# Substitution by substitution: a nanobody against a Leptospira protein

The target is a polymerase beta nucleotidyltransferase domain-containing protein from Leptospira.

Target sequence: MKIETKKELIEELTKIKPILNNDFGVLKIGIFGSFAKDTVNSNSDVDLLVEMKSPDFDSFVGLKIFLENLFERNVDLVRKRNQIKPSFLNRIQKDIINV

Starting nanobody, numbered sequentially rather than by an antibody scheme: EVQLVESGGGVVQPGGSLRLSCAASGSDISIPHAYWYRQAAGIERELIATINRNDNTSYVDSVKGRFTISRDNSENTMYLQMNSLRAEDTGLYYCAAMIRRGGKLRQYWGQGTLVTVSS

Structure prediction before any mutation:
């Protein structure tokens, strides 16, 4: 089913979070961007901030592809790392929805 | 080209068992992630089991303890052992896999195999 609302996105992520942990090593996942702000339109990407244990190419790219197939939308996947600029984190912090 | 082919579906009595297979074709492929989905009439396709390259597995609650996903890397084949089958397990079962070939990672789907659980 195409994910079209913040509520649908939260519900789906909550359901699959244990699978994302076991399959892809996801530790934490947060929604930001238009879905977090409830400004979604038909072209909106799903913007996600993720923490992952020991990610590699297959786990990170595979997670993006898996979620894109599940949500029927482009997924913009940002991995939380020490190198993330604090200004980016500050900008999304007020709207981020941790699942 | 890469193809996934399921087999092993059929008609079985409640309480019975089936083993589904999903074979991936193609040379020089690797399969870091594999999945089984099912779809009952009138319901959206449901992810039911996952396995990754390190044999980490996950299951939805409705199949835990009854279904087991596994893989044979030497044959590029994934399996779903289904035990203690119930009428609500009736549906089309699809395998899906993330397959790397030539530096590209893509998700592929099989055509589905029908499982019917009835008296």
């Amino acid at each position: 089913m195409k994910i079209e609302t913040k509520k649908e996105l939260i519900e789906e992520l909550t359901k699959i979070k244990p699978i994302l942990n076991n399959d892809f090593g996801v530790l934490k996942i947060g929604i930001f961007g238009s879905f977090a702000k409830d400004t979604v339109n038909s072209n909106s990407d799903v913007d996600l901030l993720v923490e992952m244990k020991s990610p590699d190419f297959d786990s990170f790219v595979g997670l993006k592809i898996f979620l894109e197939n599940l949500f029927e939308r482009n997924v913009d996947l940002v991995r939380k790392r020490n190198q993330i600029k604090p200004s980016f984190l500050n900008r999304i912090q007020k709207d981020i929805i941790n699942v | 080209e890469v193809q996934l082919v399921e087999s092993g579906g059929g008609v079985v009595q409640p309480g019975g068992s089936l083993r589904l297979s999903c074979a991936a074709s193609g040379s020089d492929i690797s399969i870091p992630h594999a999945y089984w989905y099912r779809q009952a009439a009138g319901i959206e396709r449901e992810l039911i089991a996952t396995i990754n390259r390190n044999d980490n597995t996950s299951y939805v609650d409705s199949v835990k303890g009854r279904f087991t996903i596994s893989r044979d890397n030497s044959e590029n084949t994934m399996y779903l052992q289904m035990n203690s089958l119930r009428a609500e397990d009736t549906g089309l079962y699809y395998c899906a896999a993330m397959i790397r070939r030539g530096g590209k990672l893509r998700q592929y789907w099989g055509q589905g195999t029908l499982v019917t659980v009835s008296s």

Every structure and binding effect here is a computed prediction, not a measurement.

## 1. T50D+T57S+Q107I

Q: In the starting nanobody, CDR2's Thr50 rests on target Ile19 and Thr57 grazes target Asn22, while CDR3's Gln107 meets target Asn69. Does T50D+T57S+Q107I leave binding intact?

A: No, predicted binding is far worse, with no reliable pose. A charge beside hydrophobic Ile19 may be costly, but the three effects cannot be separated. The starting design remains the parent, the best so far and the basis for the next variant.

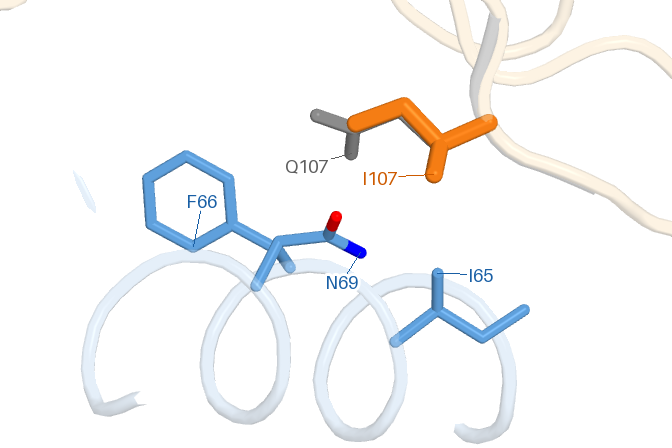
Q107I laid onto the parent's pose near target Ile65, Phe66 and Asn69, with the old side chain gray, the new one orange and target residues blue. These views use one predicted model apiece and draw its polar contacts as dashes; the description keeps to bonds found in a majority of the models.

## 2. H33Y

Q: His33 in CDR1 hydrogen-bonds to target Asp23 and lies against both Asp23 and Phe24. Is H33Y tolerated without loss of affinity?

A: No, predicted affinity falls sharply, and no convincing complex forms. The larger ring may fit poorly among these neighbors, or fail to replace histidine's hydrogen bond.

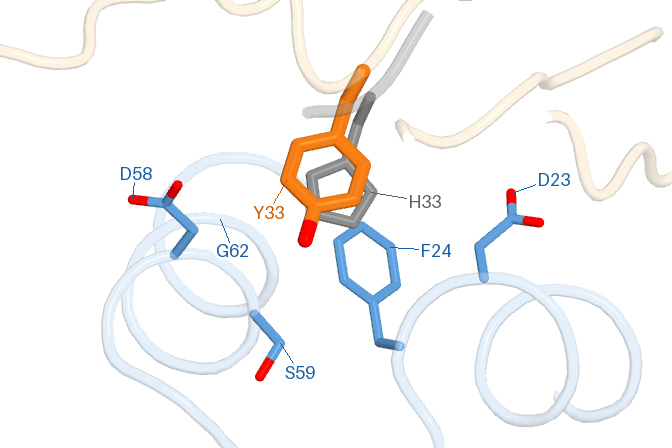
H33Y with target Asp23, Phe24, Asp58, Ser59 and Gly62.

## 3. S58Y

Q: Ser58 in CDR2 touches target Ile19 and hydrogen-bonds to target Asn22. Which way does S58Y shift affinity?

A: Neither; predicted affinity is about the same, so the parent stays. Tyrosine covers target Pro18 and Ile19 but gives up the Asn22 bond, and framework Glu44 loses its hydrogen bond to the backbone of target Met1. The added packing may simply offset those losses.

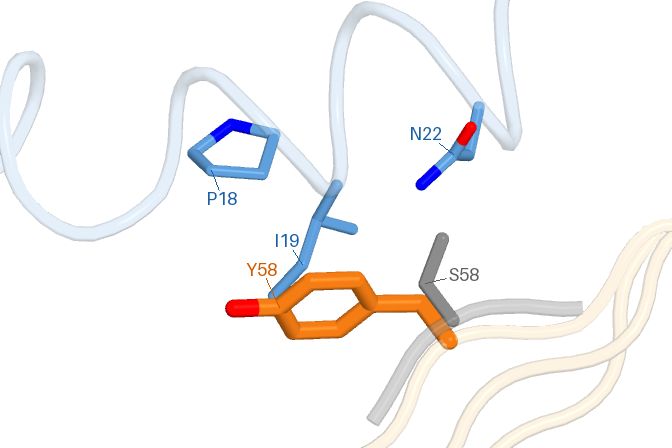
S58Y with target Pro18, Ile19 and Asn22.

## 4. R53K

Q: Arg53 in CDR2 forms a salt bridge with target Asp58. What effect does R53K have on affinity?

A: Predicted affinity increases, and R53K is carried forward. Lys53 pairs with both Asp56 and Asp58 on the target, although binder Gln107 no longer packs against target Asn69. Lysine's compact charged tip probably sits better between the two carboxylates.

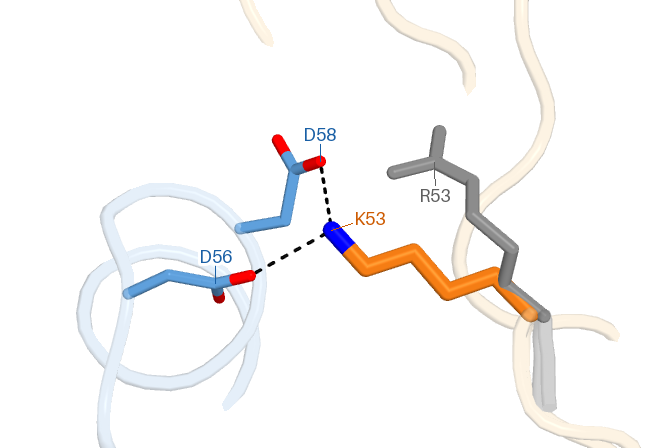
R53K with target Asp56 and Asp58.

## 5. Y35F+N56H+R100Q

Q: CDR1's Tyr35 leans on target Phe66, CDR2's Asn56 brushes target Asn22, and CDR3's Arg100 lies along target Phe57 while salt-bridging target Asp58. Would Y35F+N56H+R100Q hurt the binder's grip?

A: Yes, it is predicted to weaken binding greatly, leaving no dependable pose. Losing the Arg100 salt bridge is a plausible cause, though the other substitutions could contribute.

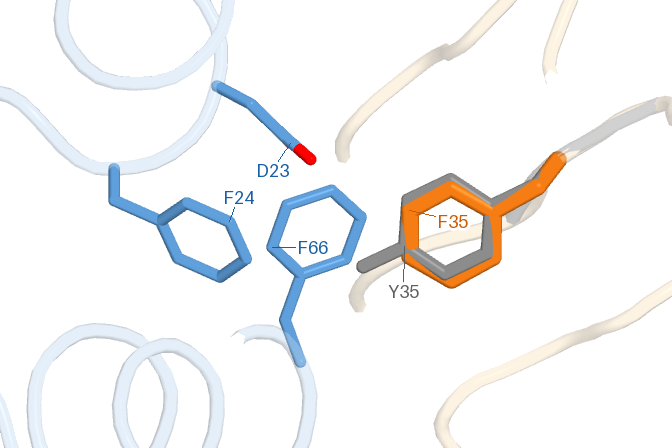
Y35F laid onto the parent's pose near target Asp23, Phe24 and Phe66.

## 6. K53H

Q: The parent's Lys53 bridges target Asp56 and Asp58. Does K53H leave binding intact?

A: No, it impairs predicted binding. His53 makes no lasting contact with the target, and binder Gln107's return to target Asn69 does not compensate. Histidine is shorter and mostly uncharged at neutral pH, which likely makes it a poor partner for the acidic pair.

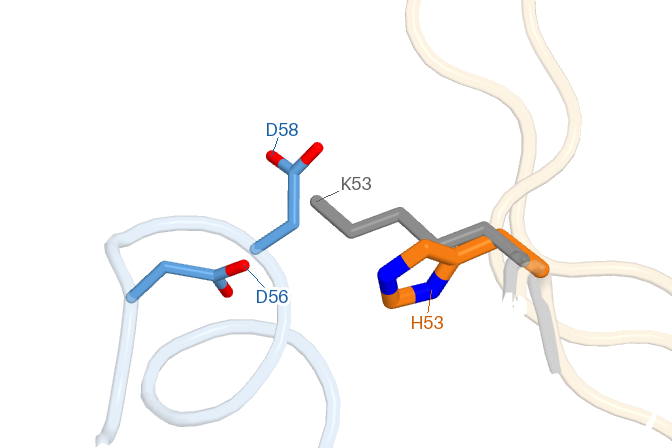
K53H with target Asp56 and Asp58.

## 7. T50V

Q: In this parent, Thr50 only skims target Ile19 and Asp23. Is T50V tolerated without loss of affinity?

A: No, much of the predicted affinity is lost, and the binder cannot be placed with confidence. Valine has nearly threonine's shape, with a methyl replacing the hydroxyl, so these surroundings may prefer a polar group near Asp23.

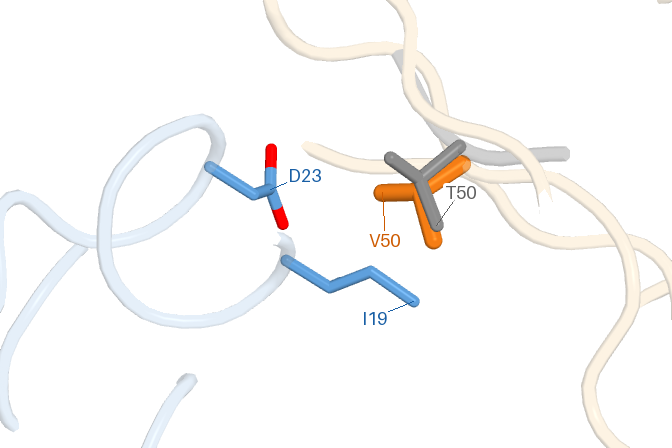
T50V with target Ile19 and Asp23.

## 8. T57I+S58G+R100Y

Q: Binder Thr57 grazes target Asn22, Ser58 bonds to that residue and touches target Ile19, and Arg100 engages target Phe57 and Asp58. In which direction does T57I+S58G+R100Y move affinity?

A: Steeply downward in the prediction, with no trustworthy pose. Glycine lacks serine's hydroxyl and tyrosine lacks arginine's charge, so two polar links are probably gone, but no single substitution can be blamed.

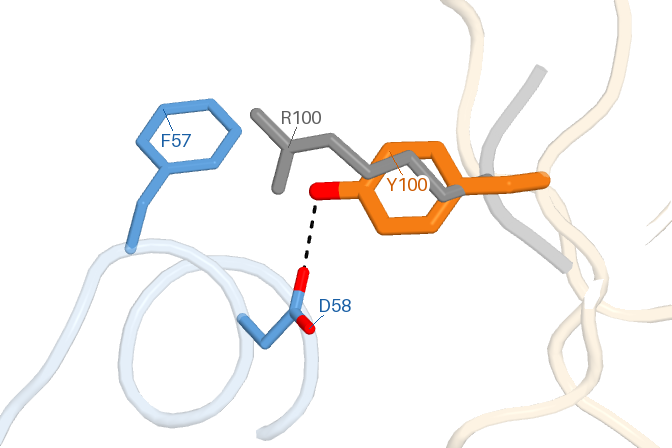
R100Y with target Phe57 and Asp58.

## 9. K53Y

Q: Binder Lys53 offers a positive charge to target Asp56 and Asp58. How does K53Y affect affinity?

A: Computed affinity decreases sharply, and no clear binding arrangement emerges. A neutral ring cannot form salt bridges. Together, arginine, lysine, histidine and tyrosine suggest that this position needs a positive charge on a flexible arm.

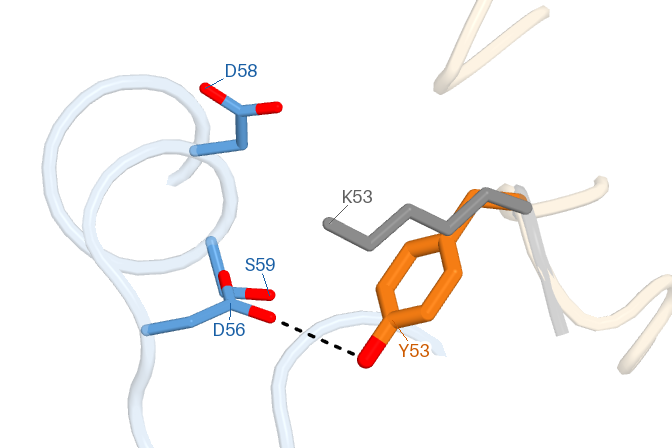
K53Y with target Asp56, Asp58 and Ser59.

## 10. S58R

Q: Binder Ser58 sits against target Ile19 and hydrogen-bonds to target Asn22. Would S58R hurt the binder's grip?

A: Yes, modelled binding is far weaker, without a reliable pose. Size alone is an unlikely explanation, since tyrosine is tolerated here. Placing a charge beside the target's nonpolar Pro18 and Ile19 may be the trouble.

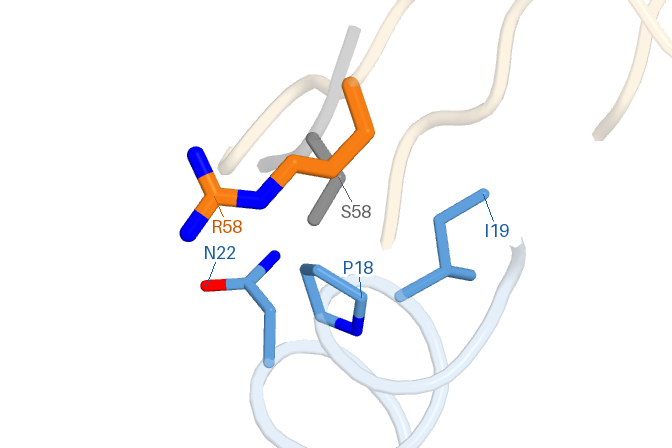
S58R with target Pro18, Ile19 and Asn22.

## 11. M98I

Q: Met98 in CDR3 nestles against Gly62, Ile65 and Phe66 on a target helix. Does M98I leave binding intact?

A: Yes, and predicted binding improves, so M98I joins R53K in the parent. Ile98 keeps the same partners. Binder Gln107 regains target Asn69, while binder Leu105 leaves target Ile65. The stiffer, branched isoleucine may fill the hollow over Gly62 while giving up less freedom of motion.

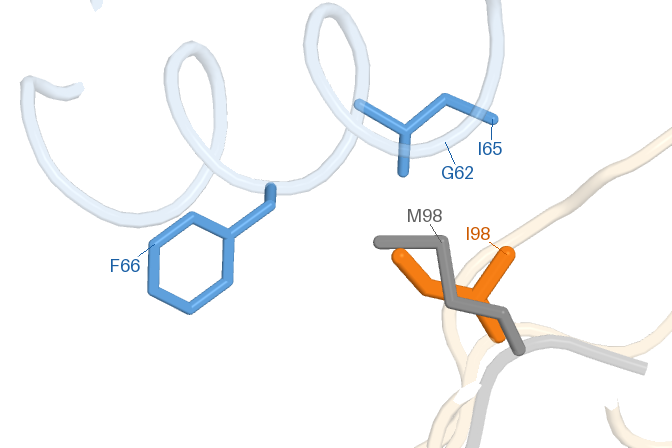
M98I with target Gly62, Ile65 and Phe66.

## 12. T50V

Q: With Ile98 in place, binder Thr50 still makes only glancing contact with target Ile19 and Asp23. Is T50V tolerated in this parent?

A: No, predicted affinity drops a long way. Val50 does pack against both residues, but binder Tyr35 loses the hydrogen bond it makes to target Asp23 in this parent. The extra packing may leave that carboxylate short of polar partners.

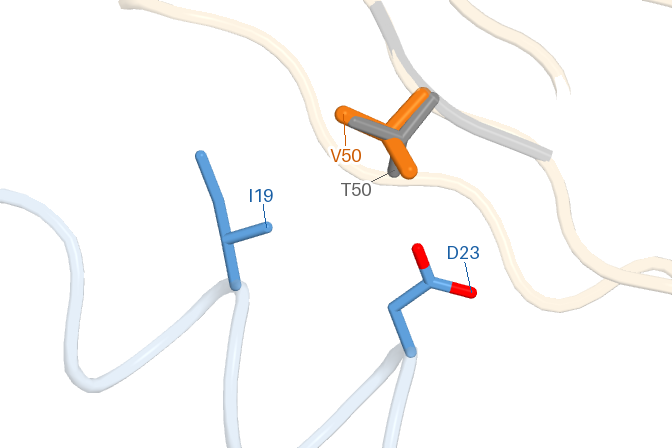
T50V beside target Ile19 and Asp23.

## 13. I98L

Q: Binder Ile98 covers target Gly62, Ile65 and Phe66. Which way does I98L shift affinity?

A: Downward; the predicted drop is large. Leu98 keeps Gly62 and Ile65 but trades Phe66 for target Phe24. Hydrogen bonds vanish from binder His33 to the target Asp58 backbone and from binder Tyr35 to target Asp23. Binder Leu105 also leaves target Phe57, though Glu44 gains contact with target Met1. Moving the side chain's branch point seems to unsettle the surrounding fit.

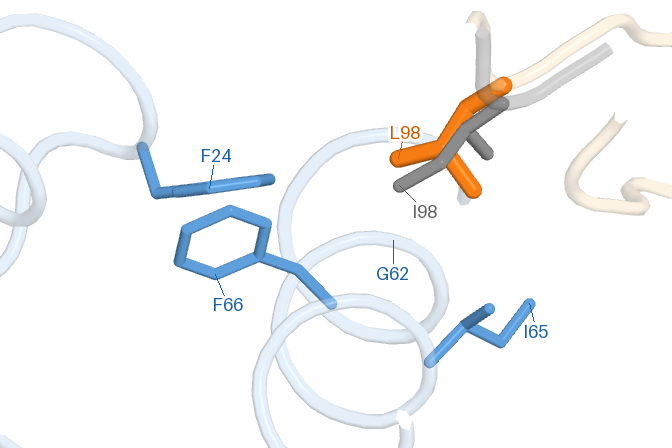
I98L with target Phe24, Gly62, Ile65 and Phe66.

## 14. S58N

Q: The parent's Ser58 hydrogen-bonds to target Asn22. What does S58N do to affinity?

A: Predicted affinity decreases. Asn58 touches target Ile19 and Asn22 without that bond, and binder Tyr35 loses its bond to target Asp23. These losses apparently outweigh new contacts from binder Thr50, Asn52 and Asn56 to target Ile19, Asp23 and the Asn22 backbone, respectively.

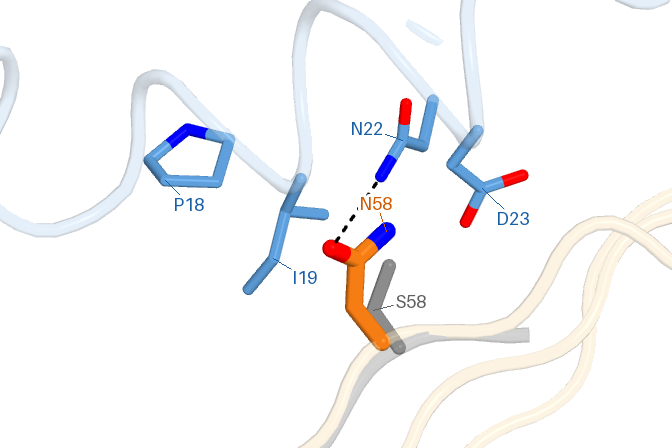
S58N with target Pro18, Ile19, Asn22 and Asp23.

## 15. H33Y+T50V+R100H

Q: Binder His33 contacts target Asp23 and Phe24, hydrogen-bonding to Asp23 and the Asp58 backbone. Thr50 skims target Ile19 and Asp23, and Arg100 holds target Phe57 and Asp58. Would H33Y+T50V+R100H hurt the binder's grip?

A: Yes, binding is expected to weaken. Tyr33 packs against target Phe24 and Ser59, Val50 against target Ile19, Asp23 and Phe66, and binder Glu44 and Ser58 gain contacts. However, the hydrogen bonds from binder positions 33 and 35 disappear. His100 keeps Phe57 but reduces the Asp58 salt bridge to a hydrogen bond. Any of these losses could matter.

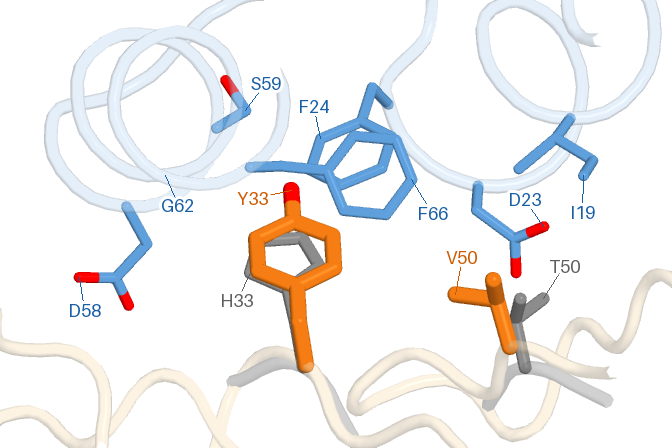
H33Y and T50V with target Ile19, Asp23, Phe24, Asp58, Ser59, Gly62 and Phe66.

## 16. Y35R

Q: Binder Tyr35 rests on target Phe66 and hydrogen-bonds to target Asp23. Does Y35R leave binding intact?

A: No, predicted binding suffers. Arg35 keeps Phe66 but bonds to target Asn69 instead. Binder Thr50 picks up a bond to Asp23, and Asn56 one to the target Asn22 backbone. Binder His33 gains Phe66 but loses its bond to the target Asp58 backbone. A charge may be poorly suited to this aromatic patch.

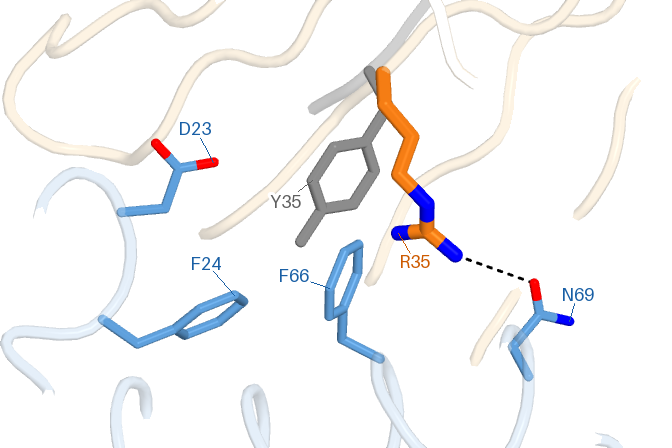
Y35R with target Asp23, Phe24, Phe66 and Asn69.

## 17. H33F+N52D+I98L

Q: Binder His33 engages target Asp23, Phe24 and Asp58, CDR2's Asn52 bonds to the Asp23 backbone, and Ile98 covers target Gly62, Ile65 and Phe66. Is H33F+N52D+I98L tolerated without loss of affinity?

A: No, the predicted loss is severe, and no credible pose remains. I98L is very damaging alone. Removing histidine's hydrogen bonds and setting a negative charge near target Asp23 may add to the harm.

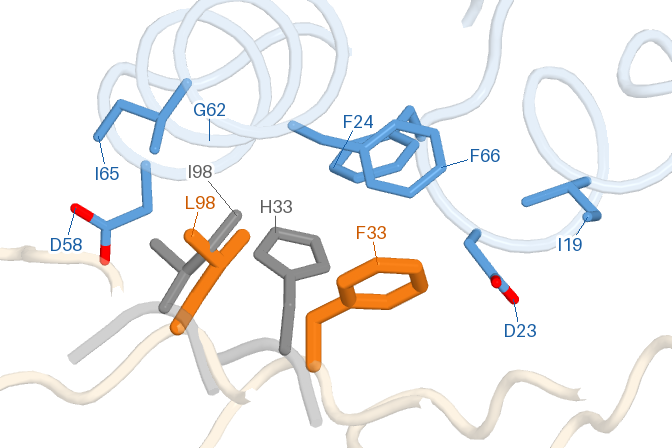
H33F and I98L with target Ile19, Asp23, Phe24, Asp58, Gly62, Ile65 and Phe66.

## 18. H33Y+Y35M+T50V

Q: Binder His33 and Tyr35 both hydrogen-bond to target Asp23 and touch target Phe24 and Phe66, respectively. His33 also bonds to the target Asp58 backbone, while Thr50 brushes target Ile19 and Asp23. In which direction does H33Y+Y35M+T50V move affinity?

A: Upward; predicted affinity rises, and all three substitutions enter the parent. Tyr33 lies against target Phe24 and Ser59, Met35 against Phe66, and Val50 against Ile19, Asp23 and Phe66. Binder Ser58 now touches Ile19 and bonds to Asp23, and Glu44 meets target Met1.

H33Y and T50V each fare badly alone. Variant 15 combines them with similar contacts, but keeps Tyr35 and replaces Arg100. Flexible Met35 may make room for the pair, the retained salt bridge may be decisive, or both.

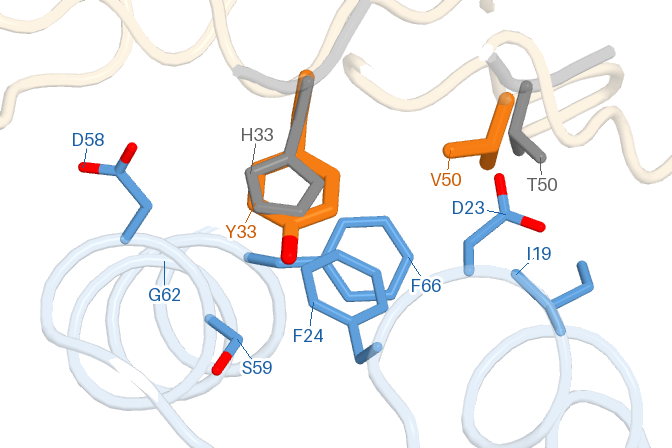
H33Y and T50V among target Ile19, Asp23, Phe24, Asp58, Ser59, Gly62 and Phe66.

## 19. V50P

Q: Binder Val50 contacts target Ile19, Asp23 and Phe66. What effect does V50P have on affinity?

A: Predicted affinity decreases greatly, so valine stays. Pro50 keeps Ile19 and Asp23 but misses Phe66, while binder Tyr33 gains contact with target Asp58 and Gly62. Beyond the lost packing, proline lacks a backbone NH and may distort the strand.

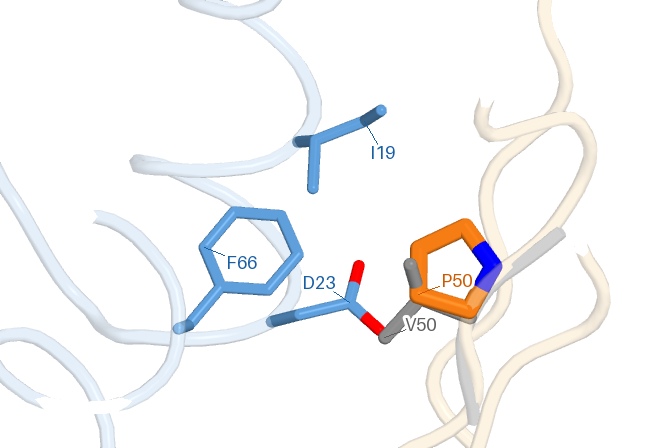
V50P with target Ile19, Asp23 and Phe66.

## What this target wants from a binder

The best design is variant 18, which carries H33Y+Y35M+T50V+R53K+M98I. It is predicted to bind far better than the start, with a confidently modelled interface.

Final sequence: EVQLVESGGGVVQPGGSLRLSCAASGSDISIPYAMWYRQAAGIERELIAVINKNDNTSYVDSVKGRFTISRDNSENTMYLQMNSLRAEDTGLYYCAAIIRRGGKLRQYWGQGTLVTVSS

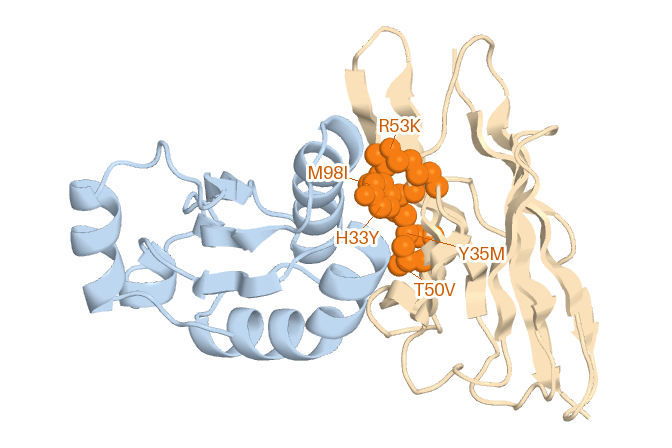
The whole final complex, with the target pale blue, the binder pale orange and side chains that differ from the start as orange spheres.

The predictions favor positive charge facing the target's acidic patch: binder Lys53 for Asp56 and Asp58, and binder Arg100 for Asp58 and neighboring Phe57. The case for Arg100 is less direct, because it is never changed alone.

They also favor closely fitted hydrophobic side chains around target Phe66. Binder position 98 prefers isoleucine to methionine, and strongly to leucine. Binder Tyr33, Met35 and Val50 work as a set across target Ile19, Phe24 and Phe66. Nearby, target Asn22 and Asp23 appear to need polar partners, supplied in the final design by binder Ser58 and by bonds from Asn52 and Asn56 to the target backbone.

On the binder, the predictions argue against neutral rings at 53, arginine at 35 or 58, asparagine at 58, proline at 50, leucine at 98, and introducing Tyr33 or Val50 alone.